Reshaping a minibinder for proteasome assembly chaperone 3

Target, proteasome assembly chaperone 3: MEQAVRQGALELHGITTEIVVQSFSDRTMVNVTQLEKMGTMLLVTSEASGMGGRSFNVKTLLGRRDDPLLLVYARQLAEQMRLDHPLLLAIALKEEGRDSATFAAVVNKVLALGQ

Starting minibinder: SMKEKLRRLAEKKAEEFRERGDYIGQWVIEVILRPSIEIHGNPKGAIEDLESYLKQLEELEPESDFEKEAVESMKKALREAIEDLKEFRKKYGN

Computed backbone of the complex, before any changes:
């Protein structure tokens, strides 16, 4: 059963990014969308690294492949949210919304919504 | 309007998945089907998008139990949405 749904939005350089975080006991689901774009769905899984840290595997399940920015988003979110269960990320970015300032703002907003 | 009727179709389908407790399927409807409807405004375009995505999923080889669960939920959502869109076309002639 769904335990928490948090949502928000931010606007940078005329581009609105809508964010939803759905937290469950056994997974976290994050949605990051910029205006009616079809998304890419990525799965991030984690495991103990044996050195006390965690390592993350990122796999594109559906949508645009070979997009390193989306892999970076997925890894950064899983790492900073400190997840010990799977993250399912749905993400849709306009070409003009792929800048580093937007990346930082989105990551910070997701972290805030996930607390 | 046609787009408004399609929005209601998507809303109903998303609610069906939510009520079953299939939240992955719900998100596929909200992240894939809804934007496809907004982009095309007709069932034909939406069906084509969803069939393309279903083919992507069918080509995956899941590597974990959770990935298997996720992929099967996504396939189920796409398949049901496609069937609903086909029935929509039969009813409204589009």
């Amino acid at each position: 059963m769904e335990q928490a749904v948090r949502q928000g939005a931010l606007e940078l350089h005329g581009i609105t990014t809508e964010i939803v975080v759905q937290s469950f006991s056994d997974r976290t689901m994050v949605n990051v969308t910029q205006l009616e774009k079809m998304g890419t769905m990525l799965l991030v899984t984690s495991e103990a690294s044996g050195m006390g840290g965690r390592s993350f595997n990122v796999k594109t399940l559906l949508g645009r492949r070979d997009d390193p920015l989306l892999l970076v988003y997925a890894r950064q979110l899983a790492e900073q949210m400190r997840l010990d269960h799977p993250l399912l990320l749905a993400i849709a970015l306009k070409e003009e919304g792929r800048d580093s300032a937007t990346f930082a703002a989105v990551v910070n907003k997701v972290l805030a919504l996930g607390q | 309007s046609m787009k408004e009727k399609l929005r209601r179709l998507a809303e109903k389908k998303a609610e069906e998945f939510r009520e079953r407790g299939d939240y992955i399927g719900q998100w596929v409807i909200e992240v894939i089907l809804r934007p496809s409807i907004e982009i095309h405004g007709n069932p034909k375009g939406a069906i084509e998008d969803l069939e393309s995505y279903l083919k992507q999923l069918e080509e995956l080889e899941p590597e974990s139990d959770f990935e298997k669960e996720a992929v099967e939920s996504m396939k189920k959502a796409l398949r049901e949405a496609i069937e609903d869109l086909k029935e929509f076309r039969k009813k409204y002639g589009n």

The binder's second, third and fourth helices lie across the target's strands, where Met29, Met41, Leu43, Leu61, Leu62, Leu88 and Ala90 form a hydrophobic surface. Around it lie the target's Arg27, Lys59 and a loop carrying Met38 and Gly39. All structures and binding effects here are computed predictions, not experimental measurements. Each step makes substitutions in the working design, the best binder so far.

1. Y23L and L60F alter Tyr23 in helix 2, which touches target Phe24, and Leu60 in a loop, which touches target Leu61. Under this variant, interaction with the target is predicted to be strongly disfavoured. Both contacts survive and the new phenylalanine reaches target Lys59, but binder Glu61 loses its backbone hydrogen bond to that lysine. The ring may crowd the loop, though neither substitution is isolated.

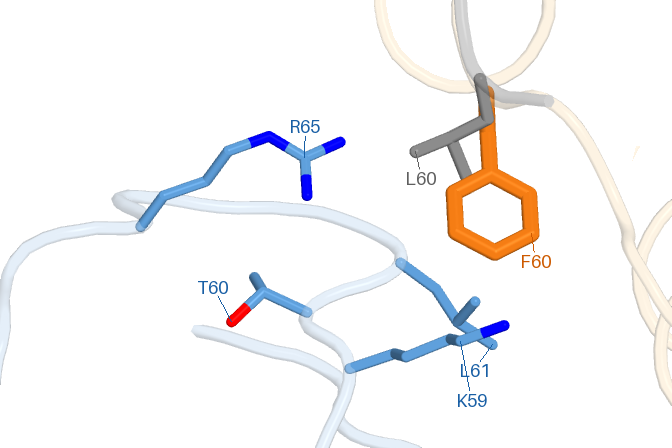
L60F beside target Lys59, Thr60, Leu61 and Arg65, with the old side chain gray, the new one orange and target residues blue. Throughout, dashed lines are the polar contacts of just the one model drawn; only those that persist from model to model count as bonds in the text.

2. D49Y replaces a helix 3 aspartate lying against target Met38. The computed binding verdict is unfavorable. Tyrosine still meets the methionine, normally a good partner for an aromatic ring, so the contacts leave the decline unexplained.

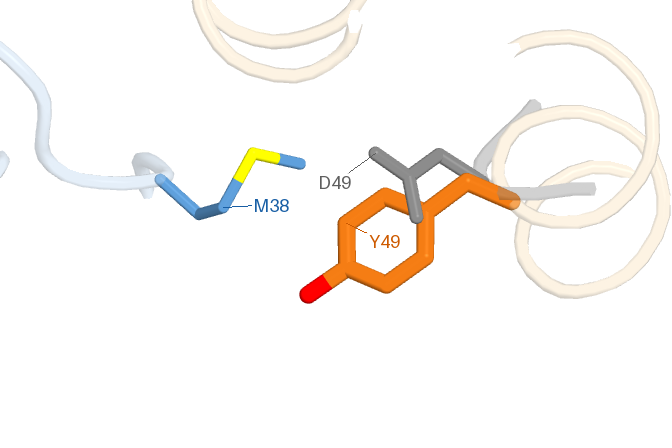
D49Y beside target Met38.

3. F66E removes a helix 4 ring that rests against target Arg27, Leu43 and Pro86. With the working design as the baseline, predicted affinity stays about level, and the substitution is not kept. Glutamate touches target Thr45 and Pro86, with no steady salt bridge to Arg27. The ring appears dispensable.

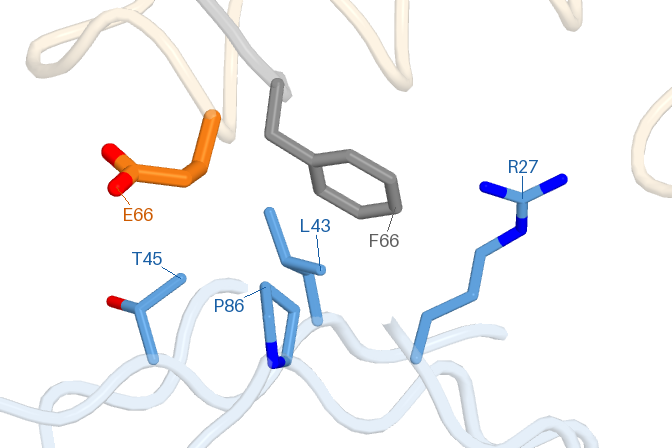
F66E with target Arg27, Leu43, Thr45 and Pro86.

4. Y23L and E69D change the tyrosine beside target Phe24 and a helix 4 glutamate that forms a salt bridge with target Arg27. Interaction is predicted to be disfavoured. Leucine keeps the Phe24 contact, while aspartate has no steady partner. It is probably too short to reach the arginine, although Y23L may share the cost.

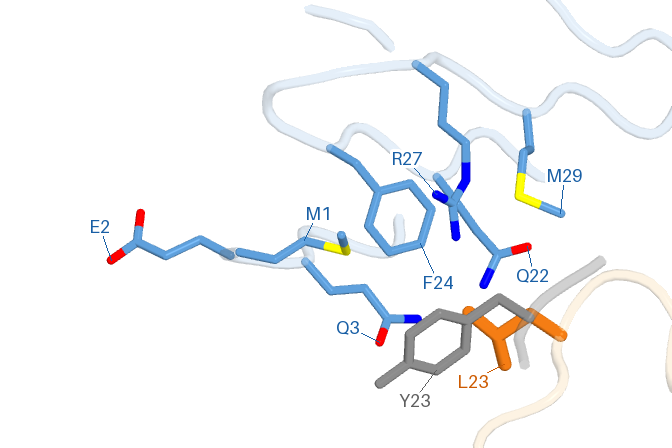
Y23L with nearby target residues, including Gln22, Phe24, Arg27 and Met29.

5. E67D shortens a helix 4 glutamate that lies along target Leu43, Lys59 and Leu61 and pairs with the lysine's charge. The modelled verdict is strongly unfavorable. Aspartate retains the salt bridge and the Leu43 contact but loses the remaining packing, and binder Glu61 loses its hydrogen bond to Lys59. Charge alone seems insufficient: glutamate's extra methylene probably helps it nestle among these side chains.

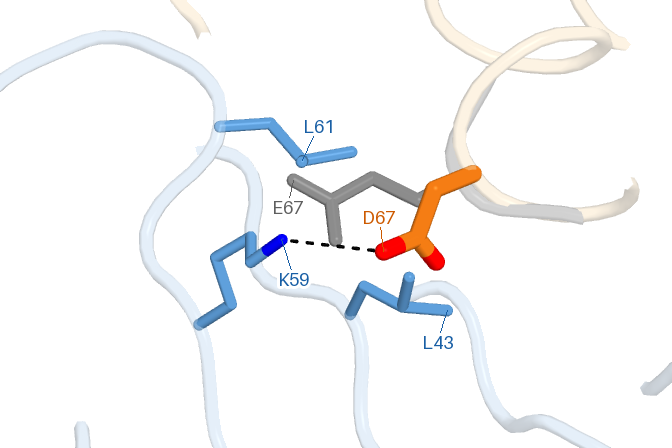
E67D with target Leu43, Lys59 and Leu61.

6. V31S puts a hydroxyl in helix 2, where valine touches target Ala90. Predicted affinity rises above the baseline, and V31S joins the working design. Serine hydrogen-bonds to target Asn31, and its backbone bonds to that of target Gly39. Binder Trp27 also gains a hydrogen bond to the target's Val30 backbone. A smaller, polar residue plausibly lets the helix settle closer.

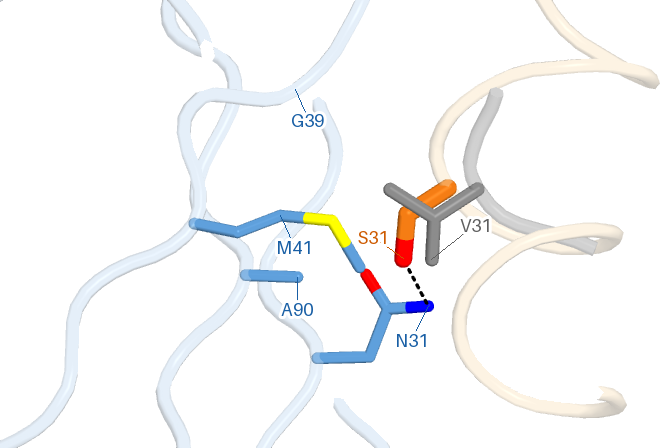
V31S with target Asn31, Gly39, Met41 and Ala90.

7. K5R exchanges positive residues in helix 1, where lysine has no steady target contact. Interaction is expected to be essentially unaffected, and lysine stays. Arginine finds no partner either, consistent with a position away from the interface.

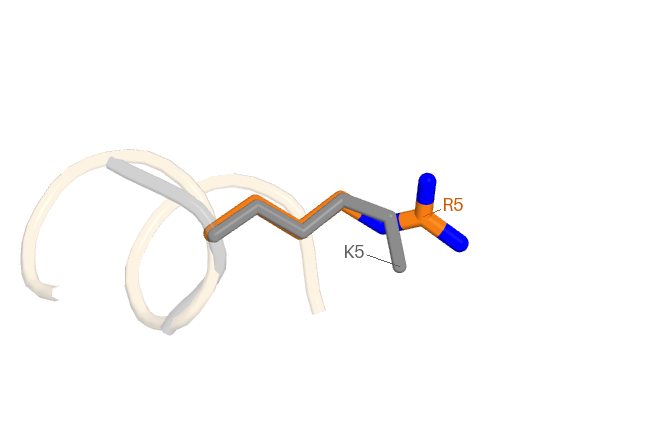
K5R, with no target residue close enough to draw.

8. W27F and P35G both fall in helix 2. Trp27 sits among target Met29, Met41, Leu88, Leu89 and Ala90 and hydrogen-bonds to the Val30 backbone, while Pro35 touches target Met38. The predicted verdict is favorable, and both are carried forward. Phenylalanine gives up the hydrogen bond but covers target Met29, Val30, Asn31, Met41, Leu88 and Ala90. Glycine only grazes the target's loop, binder Ile39 gains contact with target Lys37, and binder Ser31 loses its bond to Asn31. The smaller ring may fit better, or removing proline may relax the helix; their contributions cannot be separated.

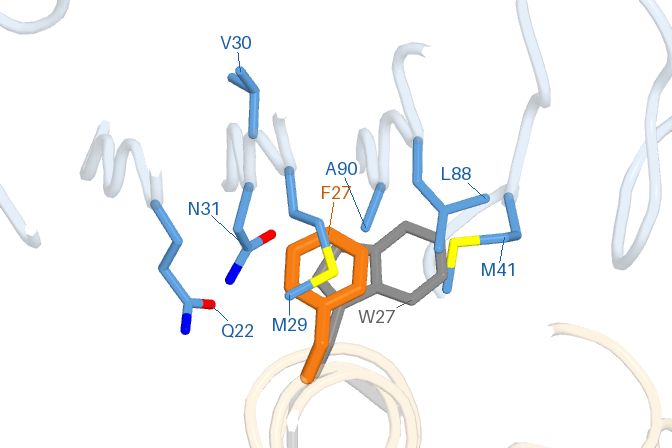
W27F with target Gln22, Met29, Val30, Asn31, Met41, Leu88 and Ala90.

9. S36W and E38K alter helix 2 residues that touch target Met38 and Glu36, respectively. Computed affinity falls below that of the working design. Tryptophan finds no partner beyond Met38, and lysine merely brushes target Leu35 without forming a salt bridge. The added bulk may be awkward beside this loop, but either substitution could be responsible.

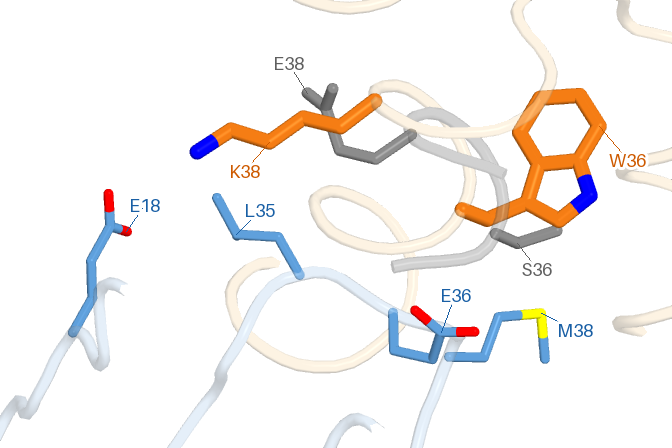
S36W and E38K with target Glu18, Leu35, Glu36 and Met38.

10. F27L replaces the binder ring seated among target Met29, Met41, Leu88 and their neighbours. Interaction is predicted to be about unchanged, so phenylalanine remains. Leucine keeps the same partners except Val30, while binder Tyr23 and Ile24 pick up target Met29. Hydrophobic filling seems to matter more here than aromaticity.

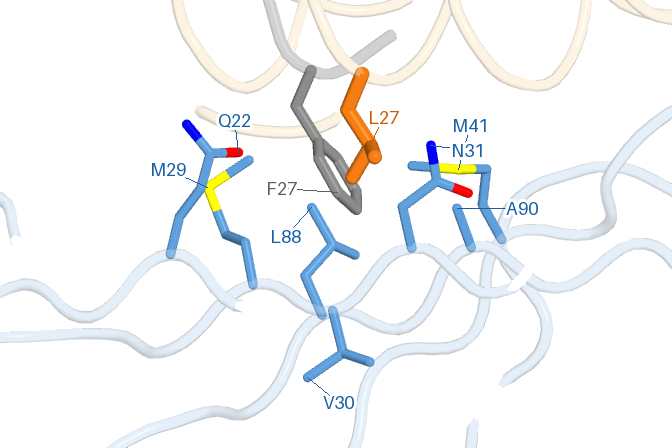
F27L with target Gln22, Met29, Val30, Asn31, Met41, Leu88 and Ala90.

11. M74E introduces a charge in helix 4, where methionine lies against target Met41 and Leu61. The computed verdict is strongly unfavorable. The variant cannot be placed reliably on the target, so its contacts are unknown. A likely cause is the cost of stripping water from a carboxylate among nonpolar side chains.

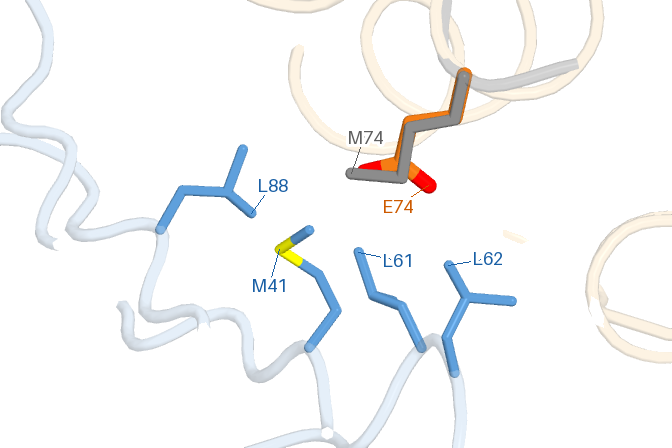
M74E laid onto the working design's pose, with target Met41, Leu61, Leu62 and Leu88.

12. S31D replaces the binder's serine, now only lightly touching target Asn31, Met41 and Ala90. Predicted affinity drops far below the baseline. Aspartate hydrogen-bonds to target Asn31, makes a backbone bond with Gly39 and touches Ala90, yet binder Phe27 loses target Leu88 and binder Ile39 loses target Glu36 and Lys37. The new bonds probably cannot repay the cost of confining a charge here.

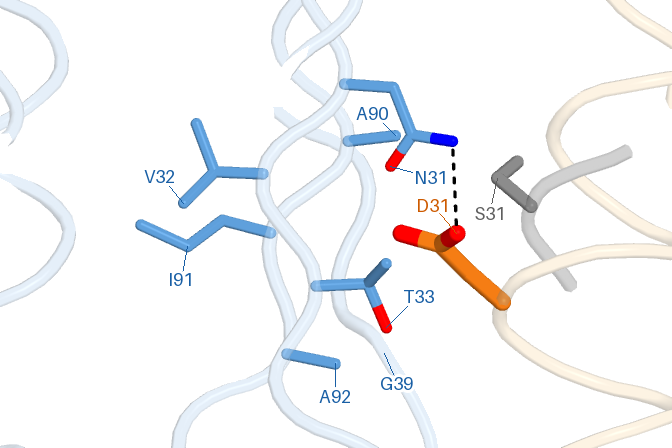
S31D with nearby target residues, including Asn31, Thr33, Gly39 and Ala90.

13. Y23K and I39N change the tyrosine against target Gln3 and Phe24 and the helix 2 isoleucine against target Glu36, Lys37 and Met38. Modelled interaction is largely unaffected, and neither is retained. Lysine keeps Phe24, while asparagine keeps Glu36 and Lys37. These positions seem to tolerate polar residues, at least together.

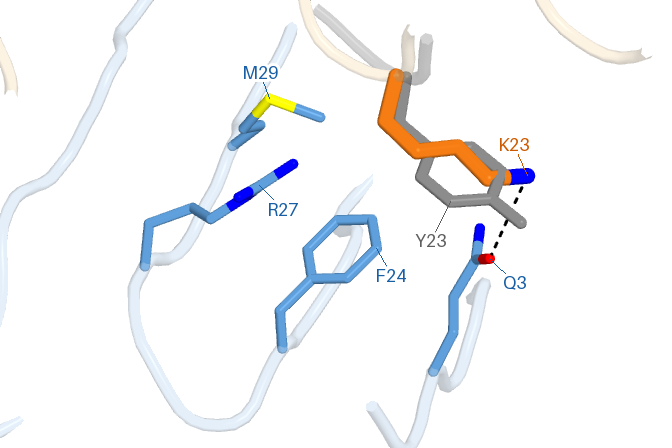
Y23K with target Gln3, Phe24, Arg27 and Met29.

14. F27Q and F66Y alter the binder's ring in the patch around target Met29, Met41 and Leu88, and its ring beside target Arg27, Leu43 and Pro86. The predicted verdict is unfavorable. Tyrosine preserves its predecessor's contacts. Glutamine hydrogen-bonds to the target's Val30 backbone but loses packing with Val30, Asn31 and Leu88. Poorer hydrophobic coverage is the likelier cause, though F27Q is not tested alone.

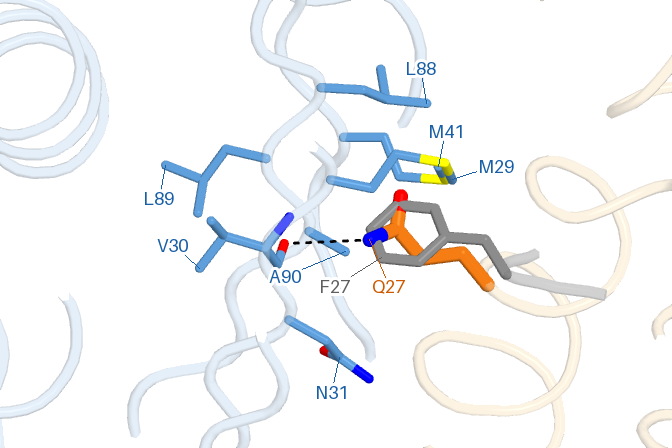
F27Q with target Met29, Val30, Asn31, Met41, Leu88, Leu89 and Ala90.

15. Q56Y replaces a helix 3 glutamine that hydrogen-bonds to target Arg65 and the Gly63 backbone. Relative to the working design, expected affinity falls. A backbone hydrogen bond with Arg65 is present, but the Gly63 bond disappears, and binder Phe27 loses target Met41, Leu88 and Ala90. The large ring may shift the binder enough to loosen that packing.

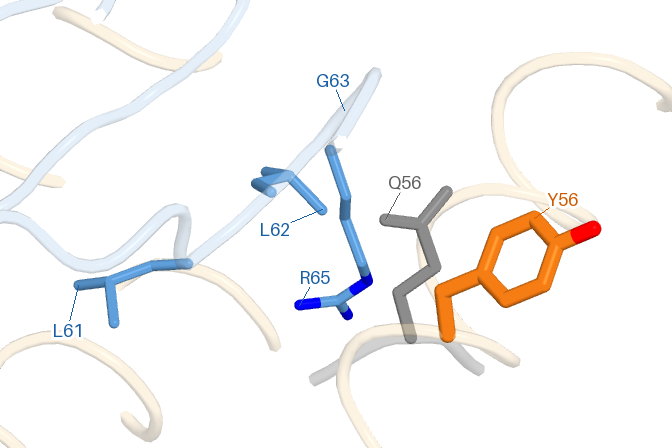
Q56Y with target Leu61, Leu62, Gly63 and Arg65.

16. E38R and E63N replace a glutamate touching target Glu36 and a loop glutamate salt-bridged to target Lys59. Interaction is predicted to be roughly unaffected, and the pair is not adopted. Arginine keeps the Glu36 contact and forms a salt bridge with target Glu18, while asparagine only skims Lys59. The gain and loss may cancel, or both bridges may contribute little.

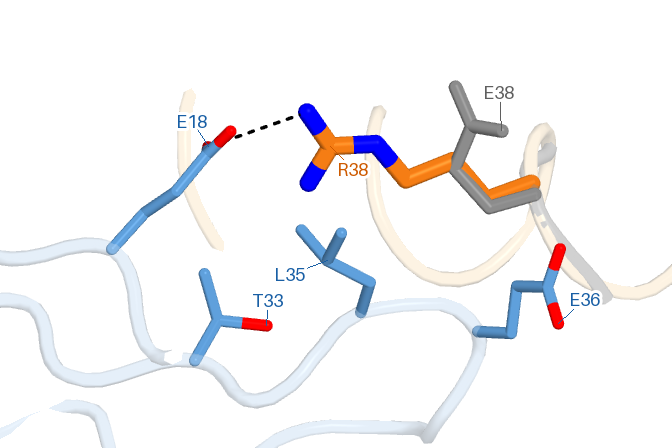
E38R with target Glu18, Thr33, Leu35 and Glu36.

17. Q56H and M74I change the glutamine bonded to target Gly63 and Arg65 and the methionine against target Met41 and Leu61. The computed verdict is neutral, and the working design stands. Histidine makes only faint contact with Arg65, suggesting that glutamine's bonds are not essential and that tyrosine's size was the difficulty in step 15. Isoleucine meets target Met41 and Leu62, apparently preserving the nonpolar character this position needs.

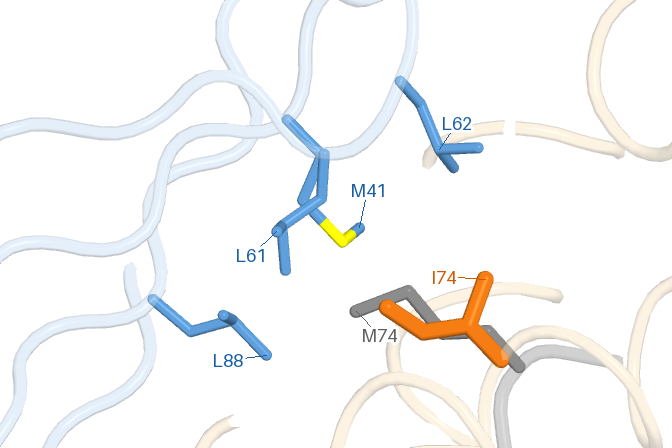
M74I with target Met41, Leu61, Leu62 and Leu88.

The best design overall comes from step 8 and carries V31S, W27F and P35G. It is predicted to bind far better than the starting minibinder, with a confidently modelled interface.

Final minibinder: SMKEKLRRLAEKKAEEFRERGDYIGQFVIESILRGSIEIHGNPKGAIEDLESYLKQLEELEPESDFEKEAVESMKKALREAIEDLKEFRKKYGN

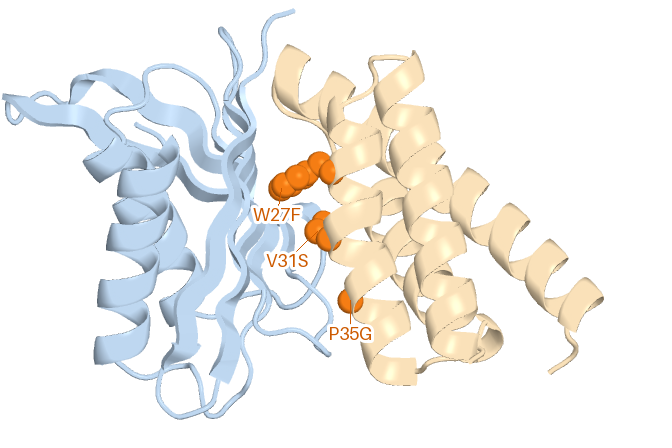
The final complex, with the target pale blue, the binder pale orange and side chains that differ from the start shown as orange spheres.

For this target, the predictions favor hydrophobic side chains over the strands. Binder position 27 suits phenylalanine or leucine against target Met29, Met41, Leu88 and Ala90, and position 74 suits methionine, or probably isoleucine, against target Met41 and the neighbouring leucines. Binder position 31 does best with small, uncharged serine, and glycine at 35 is favored in combination with Phe27. Binder Glu67 supplies both reach and charge beside target Lys59, while the evidence for keeping binder Glu69 opposite target Arg27 is less direct.

The predictions argue against acidic residues at binder positions 31 and 74, shortening Glu67, and tyrosine at 49 or 56. Added bulk at 36 or 60 and glutamine at 27 are also suspect, although each is seen only in a pair. Binder positions 5 and 66 appear more forgiving. Overall, the predictions favor a close fit over the target's hydrophobic surface more consistently than extra hydrogen bonds or salt bridges.